The binder covers a patch of zinc finger protein 474 where phenylalanine, isoleucine and histidine side chains lie among lysines and arginines. It is a three-helix minibinder of 67 residues. All structures and outcomes here are computed, and none rests on a binding measurement.

Target sequence: MPFDITETGPKVSNRPPPTKTCYICGREFGSKSITIHEPKCLEKWKFENDKKPKKERLALPKKPEIITNAEGKIDVEATNQAAWEQAQANLTPCQYCGRKFKYDRLEVHNKSCTKERPCKKVNK

Starting design: SREDIMEIARDILNMAKDYGLSSKVIKKVEKVANEALGSEDPIKLLEEAFDIVYDAIPNGEFADEDN

Predicted complex (target, then binder):
């Protein structure tokens, strides 16, 4: 029986709930972890953004509002979806191969995809 | 609490594995996270563990690419 744990999109395929989605990078964390990760993620995002020419700098990512259900309770799934969508809105195409990445993934990608040796266009 | 520290450490380790970082980096993260269990300032050590992961990416500290 084939199984493929690498093709899930915004779903939490390999981690049981509850999780919280970082609105900057789209990665999922426990509620305690996110409080540590989110400020550091924003600082790193700002650091990378400040390296860009002034005309190419992006606006600061906006933390989406917490979504509540009809009972006034936090709708964790909807709140996480909004955060994931914010992170997807910040995808940046690699200038060499055109593949789109979150800011932290673009850095990883650019270790092997360069002007001199661009990666192939995404086919799969 | 101890359970919270262990949960945070697990999330940091999962992040390192998702990036494909080397076992050396993962062991370094594990060491720092274990020190947090006995520390007077465990949050600071867990922040350092996050920084280990974020610094490993630009340093190119990925696992070997055996095919």
């Amino acid at each position: 029986m084939p199984f493929d744990i690498t093709e899930t999109g915004p779903k939490v395929s390999n981690r049981p709930p509850p999780t919280k989605t970082c609105y900057i990078c789209g990665r999922e964390f426990g509620s305690k972890s996110i409080t540590i990760h989110e400020p550091k993620c924003l600082e790193k995002w700002k650091f990378e953004n400040d390296k860009k020419p002034k005309k190419e700098r992006l606006a600061l990512p906006k933390k989406p509002e917490i979504i509540t259900n009809a009972e006034g309770k936090i709708d964790v799934e909807a709140t996480n979806q909004a955060a994931w969508e914010q992170a997807q809105a910040n995808l940046t195409p690699c200038q060499y191969c055109g593949r789109k990445f979150k800011y932290d993934r673009l850095e990883v990608h650019n270790k092997s995809c360069t002007k001199e040796r661009p990666c192939k266009k995404v086919n799969k | 609490s101890r359970e919270d520290i262990m949960e945070i450490a697990r999330d940091i380790l999962n992040m390192a594995k998702d990036y494909g970082l080397s076992s050396k980096v993962i062991k370094k993260v594990e060491k720092v996270a274990n020190e947090a269990l006995g520390s007077e300032d465990p949050i600071k050590l867990l922040e350092e563990a996050f920084d280990i992961v974020y610094d490993a990416i630009p340093n190119g500290e990925f696992a070997d690419e055996d095919n």

At the start, helix 1 lies against target R27, F29, K32 and S33, while helix 3 covers target I36, H37 and K40. Residues belong to the binder unless assigned to the target. Each step is compared with the reference, the best design up to that point.

## Step 1: M15Y

M15Y scores below the starting design. In helix 1, tyrosine keeps methionine's contacts with target R27 and F29 and adds target H37. The binder shifts, however, and D18 loses its salt bridge to target R105, which may outweigh the gain.

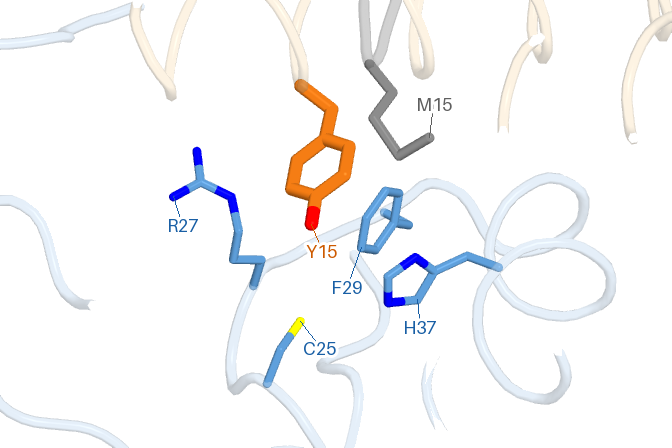
M15Y, with the old side chain gray, the new one orange, and target C25, R27, F29 and H37 blue. Each close-up shows one of several predicted models, with close polar atoms joined by dashes; the discussion ignores those that don't recur across predictions.

## Step 2: Y19R

Y19R is predicted to weaken binding. The helix 1 tyrosine rests against target R27 and V108 and hydrogen-bonds to target D104, whereas arginine only grazes target E28 in a different binding arrangement. A positive charge probably suits this basic neighbourhood poorly.

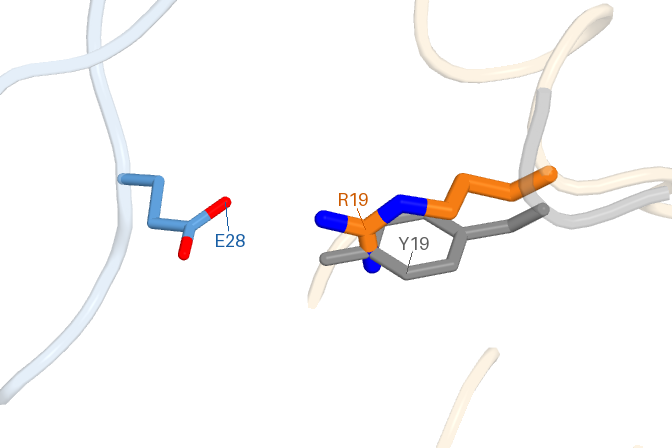
Y19R near target E28, with the old binder laid onto the new pose.

## Step 3: D4W+E7N+D11L

The predicted effect of D4W+E7N+D11L is strongly negative, and the binder can no longer be placed reliably. Helix 1 gives up the salt bridge from D4 to target K32 and the hydrogen bonds from D11 to target G30 and S33, though the individual effects cannot be separated.

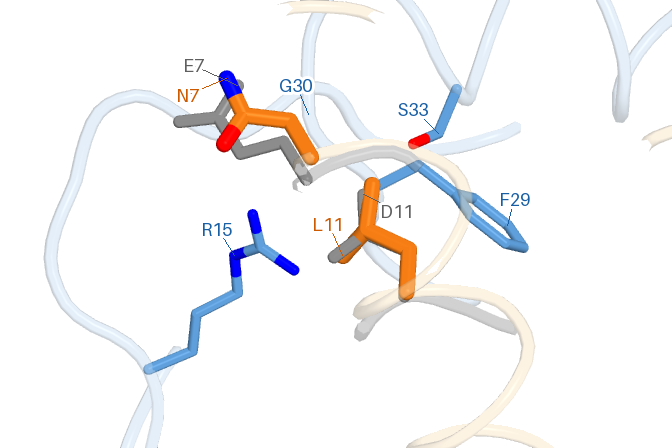
D11L and E7N laid onto the earlier pose, near target R15, F29, G30 and S33.

## Step 4: D4L

D4L scores above the starting design and becomes the reference. Leucine gives up the salt bridge to target K32 but stays against that lysine, whose long hydrocarbon stem can suit a nonpolar partner. The binder also shifts, bringing E30 of helix 2 onto target F3, which may contribute.

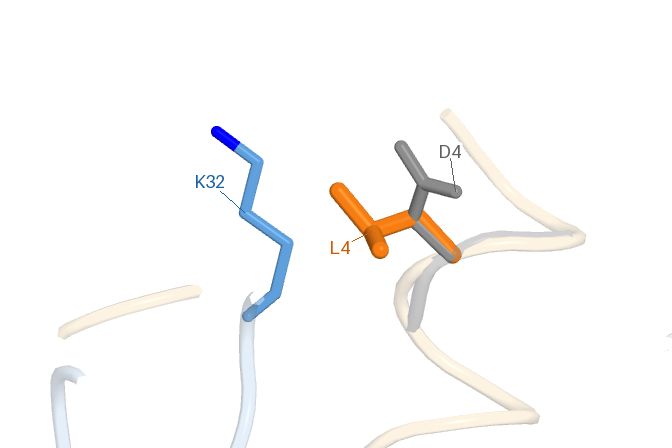
D4L beside target K32, with the old binder laid onto the new pose.

## Step 5: M15Y+Y19E+E30M

M15Y+Y19E+E30M is predicted to strengthen binding, and all three substitutions are carried forward. Y15 again reaches target H37. E19 trades tyrosine's contacts for salt bridges to target K102 and R105, while M30 spreads over target F3, D4 and I5. As the binder shifts, N34 and L37 also engage this N-terminal stretch of the target.

Charge matching and broader packing are both plausible causes. Since M15Y alone scores lower in step 1, it may depend on its new surroundings or simply be offset by its companions.

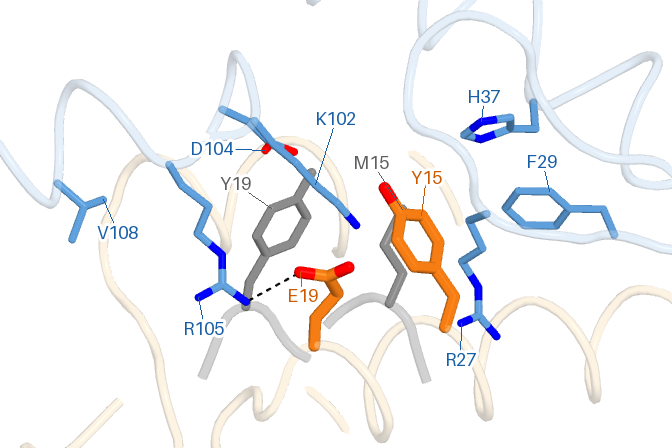
Y19E and M15Y among target R27, F29, H37, K102 and R105.

## Step 6: L13F

L13F is inferior by the score. Leucine in helix 1 sits against target F3, but phenylalanine meets target T8, G9 and P10 instead, suggesting that the smaller side chain holds the target's N-terminal stretch more favourably.

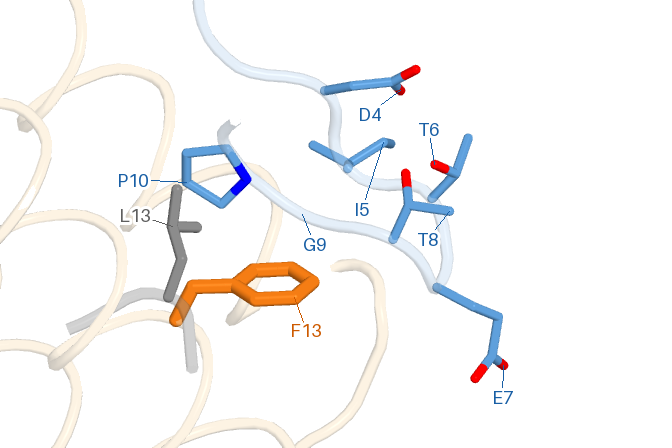
L13F beside the target segment from D4 to P10.

## Step 7: N34R+G38K+Y54I

N34R+G38K+Y54I is expected to hurt. In helix 2, the hydrogen bond from N34 to the backbone of target F3 disappears, and neither new basic residue finds a lasting partner. In helix 3, I54 still meets target K40 and K44 but lacks tyrosine's hydrogen bonds to target H37. Either loss could be responsible.

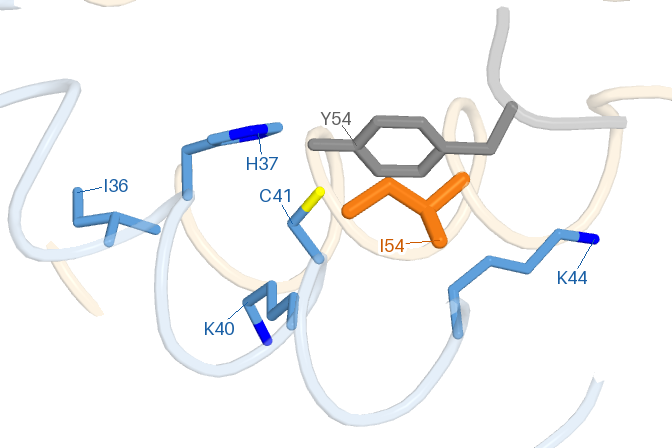
Y54I near target I36, H37, K40, C41 and K44.

## Step 8: P58M

P58M scores far below the reference. The helix 3 proline only brushes target D104, V108 and K111, whereas methionine lies against target K44 and F47, and neighbouring I57 leaves target R105. Proline may matter more for shaping the backbone than for its own contacts.

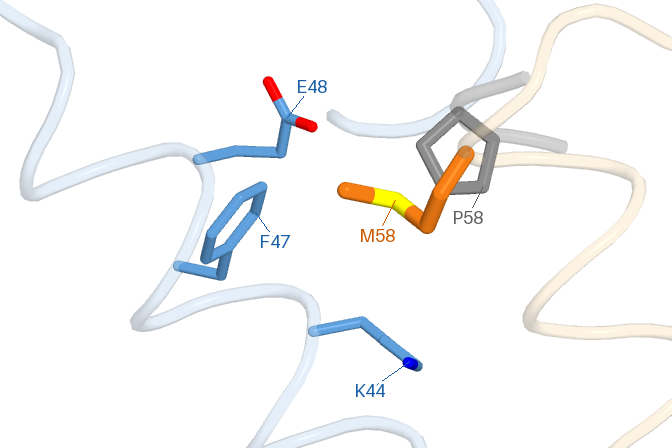
P58M near target K44, F47 and E48, with the old binder laid onto the new pose.

## Step 9: R2V

R2V is predicted to weaken binding greatly. At the beginning of helix 1, arginine makes only marginal contact with target P2, and valine makes none that persists. Other helix 1 residues even gain polar interactions, so the contacts do not explain the result.

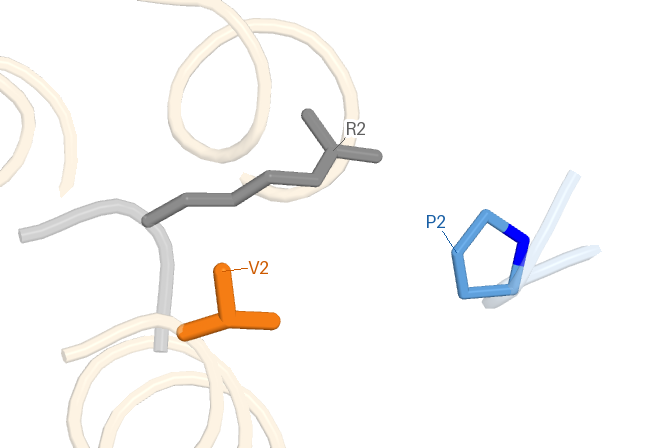
R2V beside target P2.

## Step 10: F62W

F62W is far inferior by the score. Both rings, in the loop after helix 3, lie against target R105 and V108, and the only contact lost is between M30 and target I5. The larger ring may fit less well, but the size of the effect is unexplained.

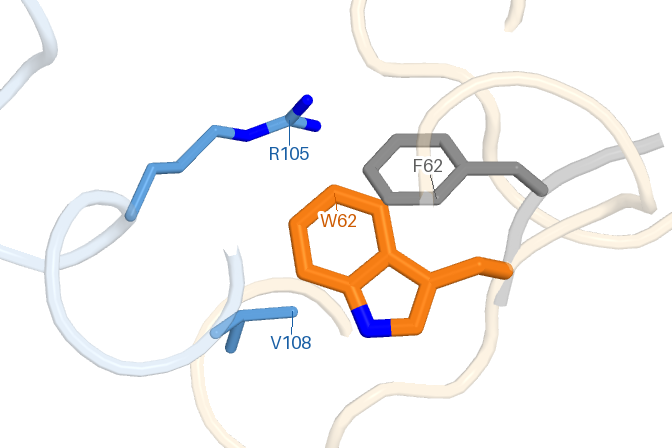
F62W beside target R105 and V108.

## Step 11: D18Q+N34R+Y54I

For D18Q+N34R+Y54I, the predicted effect is negative. Glutamine stays against target R27 but cannot keep the salt bridge. The other substitutions again remove hydrogen bonds to target F3 and H37, and M6, A9 and L13 all leave target F3, so the cost of neutralising D18 is unknown.

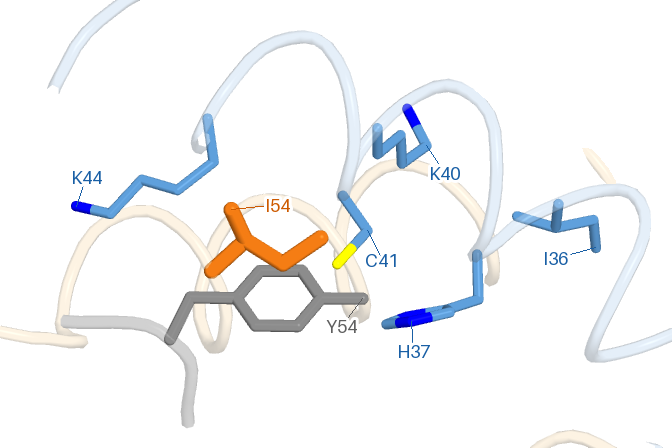
Y54I with target H37, K40 and K44.

## Step 12: D11F

D11F is expected to hurt severely and leaves the binder's placement uncertain. Aspartate hydrogen-bonds to target S33 and the backbone of target G30, which phenylalanine's ring cannot do. Together with step 3, this suggests that D11 is a polar anchor for helix 1.

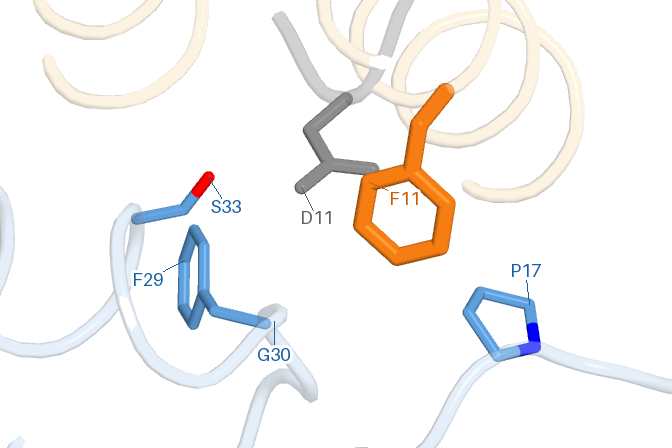
D11F near target P17, F29, G30 and S33.

## Step 13: N14R+N34R+Y54I

N14R+N34R+Y54I scores below the reference. Position 14 in helix 1 goes from marginal contact to a hydrogen bond with the backbone of target E28, but the hydrogen bonds to target F3 and H37 are lost again. The recurring N34R+Y54I pair is the likely liability, although neither member is tested alone.

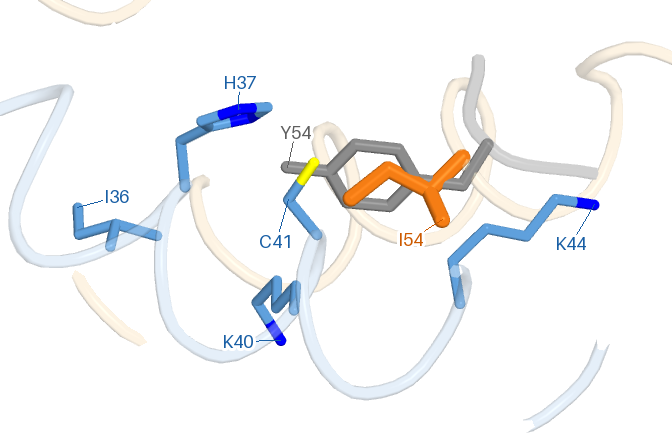
Y54I beside target I36, H37, K40 and K44.

## Step 14: K27R

K27R is superior by the score and joins the reference. Neither lysine nor arginine at this helix 2 position touches the target consistently, so the contacts offer no explanation. An effect on the binder's own helix is possible.

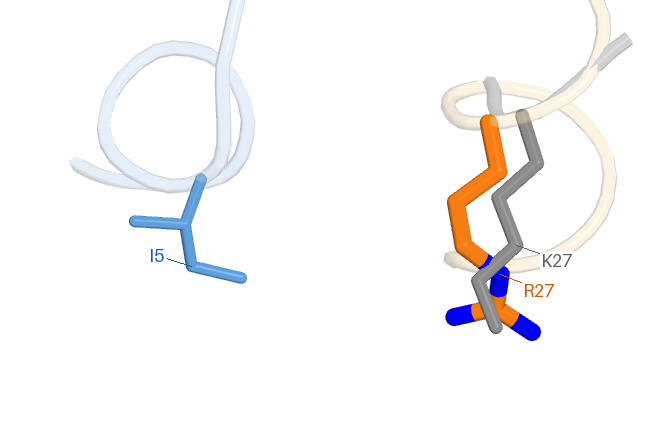
K27R with target I5.

## Step 15: Y15E

Y15E has a large negative predicted effect. Glutamate forms a salt bridge with target R27 and still touches target F29, but loses target H37, while E19 loses a backbone hydrogen bond to target R105. Methionine and tyrosine both serve here in reference designs, so the site probably prefers bulk with nonpolar surface to charge.

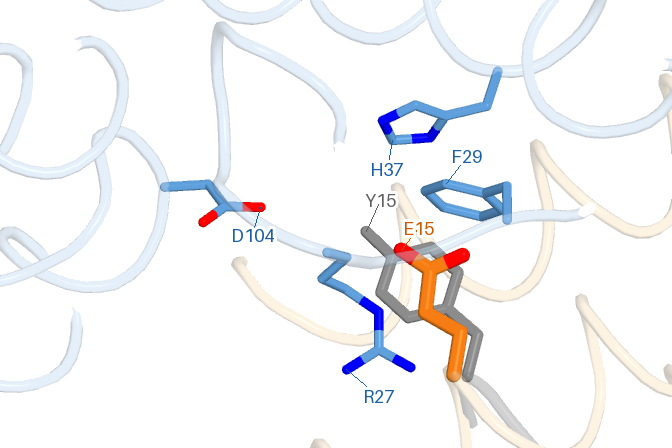
Y15E among target R27, F29, H37 and D104.

## Step 16: E7Q+D18E+F50L

E7Q+D18E+F50L is predicted to weaken binding. Position 7 remains peripheral, and E18 keeps the salt bridge to target R27 but not the one to target K11. In helix 3, leucine retains target I36 and H37 without reaching target F29. Either loss may account for the decline.

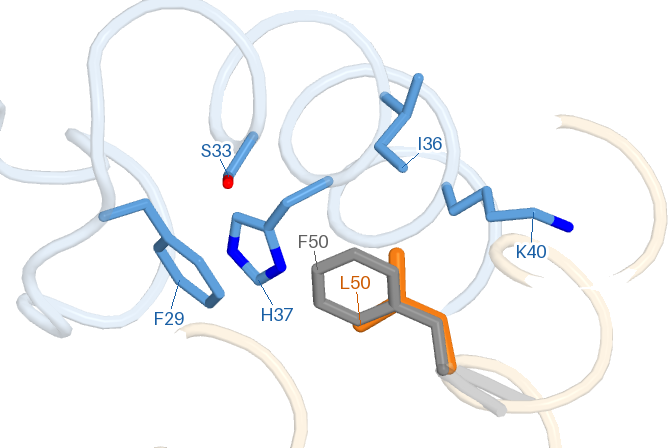
F50L near target F29, S33, I36, H37 and K40.

## The resulting design

The best design carries D4L+M15Y+Y19E+K27R+E30M. It scores far above the start, and its interface is predicted with confidence.

Final sequence: SRELIMEIARDILNYAKDEGLSSKVIRKVMKVANEALGSEDPIKLLEEAFDIVYDAIPNGEFADEDN

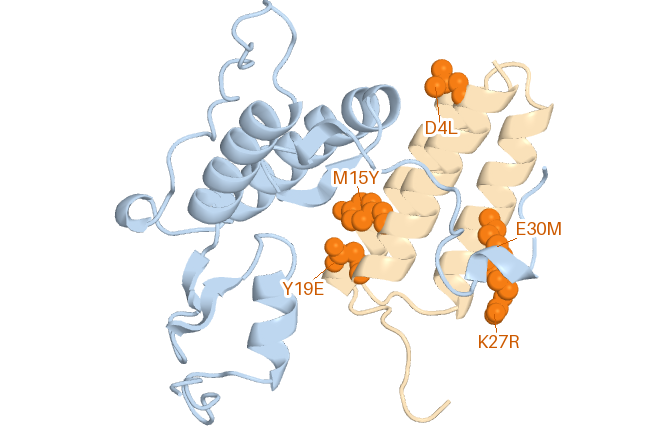
The final complex, with the target pale blue, the binder pale orange and the substituted side chains as orange spheres.

## What the target asks of a binder

The predictions favour large, mostly nonpolar side chains over target F29, I36 and H37, supplied by I8, Y15 and F50, with leucine at position 4 against target K32. Hydrogen bonds appear to position this core, most clearly from D11 to target G30 and S33. Less direct evidence supports Y54 at target H37 and N34 at target F3, a residue also enclosed by A9, L13, A33 and L37.

Around the core, the favoured design matches basic residues with acids: D18 with target K11 and R27, E19 with target K102 and R105, and D51 and D55 with target K40 and K44. The predictions disfavour hydrophobic replacements for D11, glutamate at 15, arginine at 19, and larger aromatics at 13 and 62. They also favour keeping R2, P58 and arginine at binder position 27, although these make little direct contact with the target.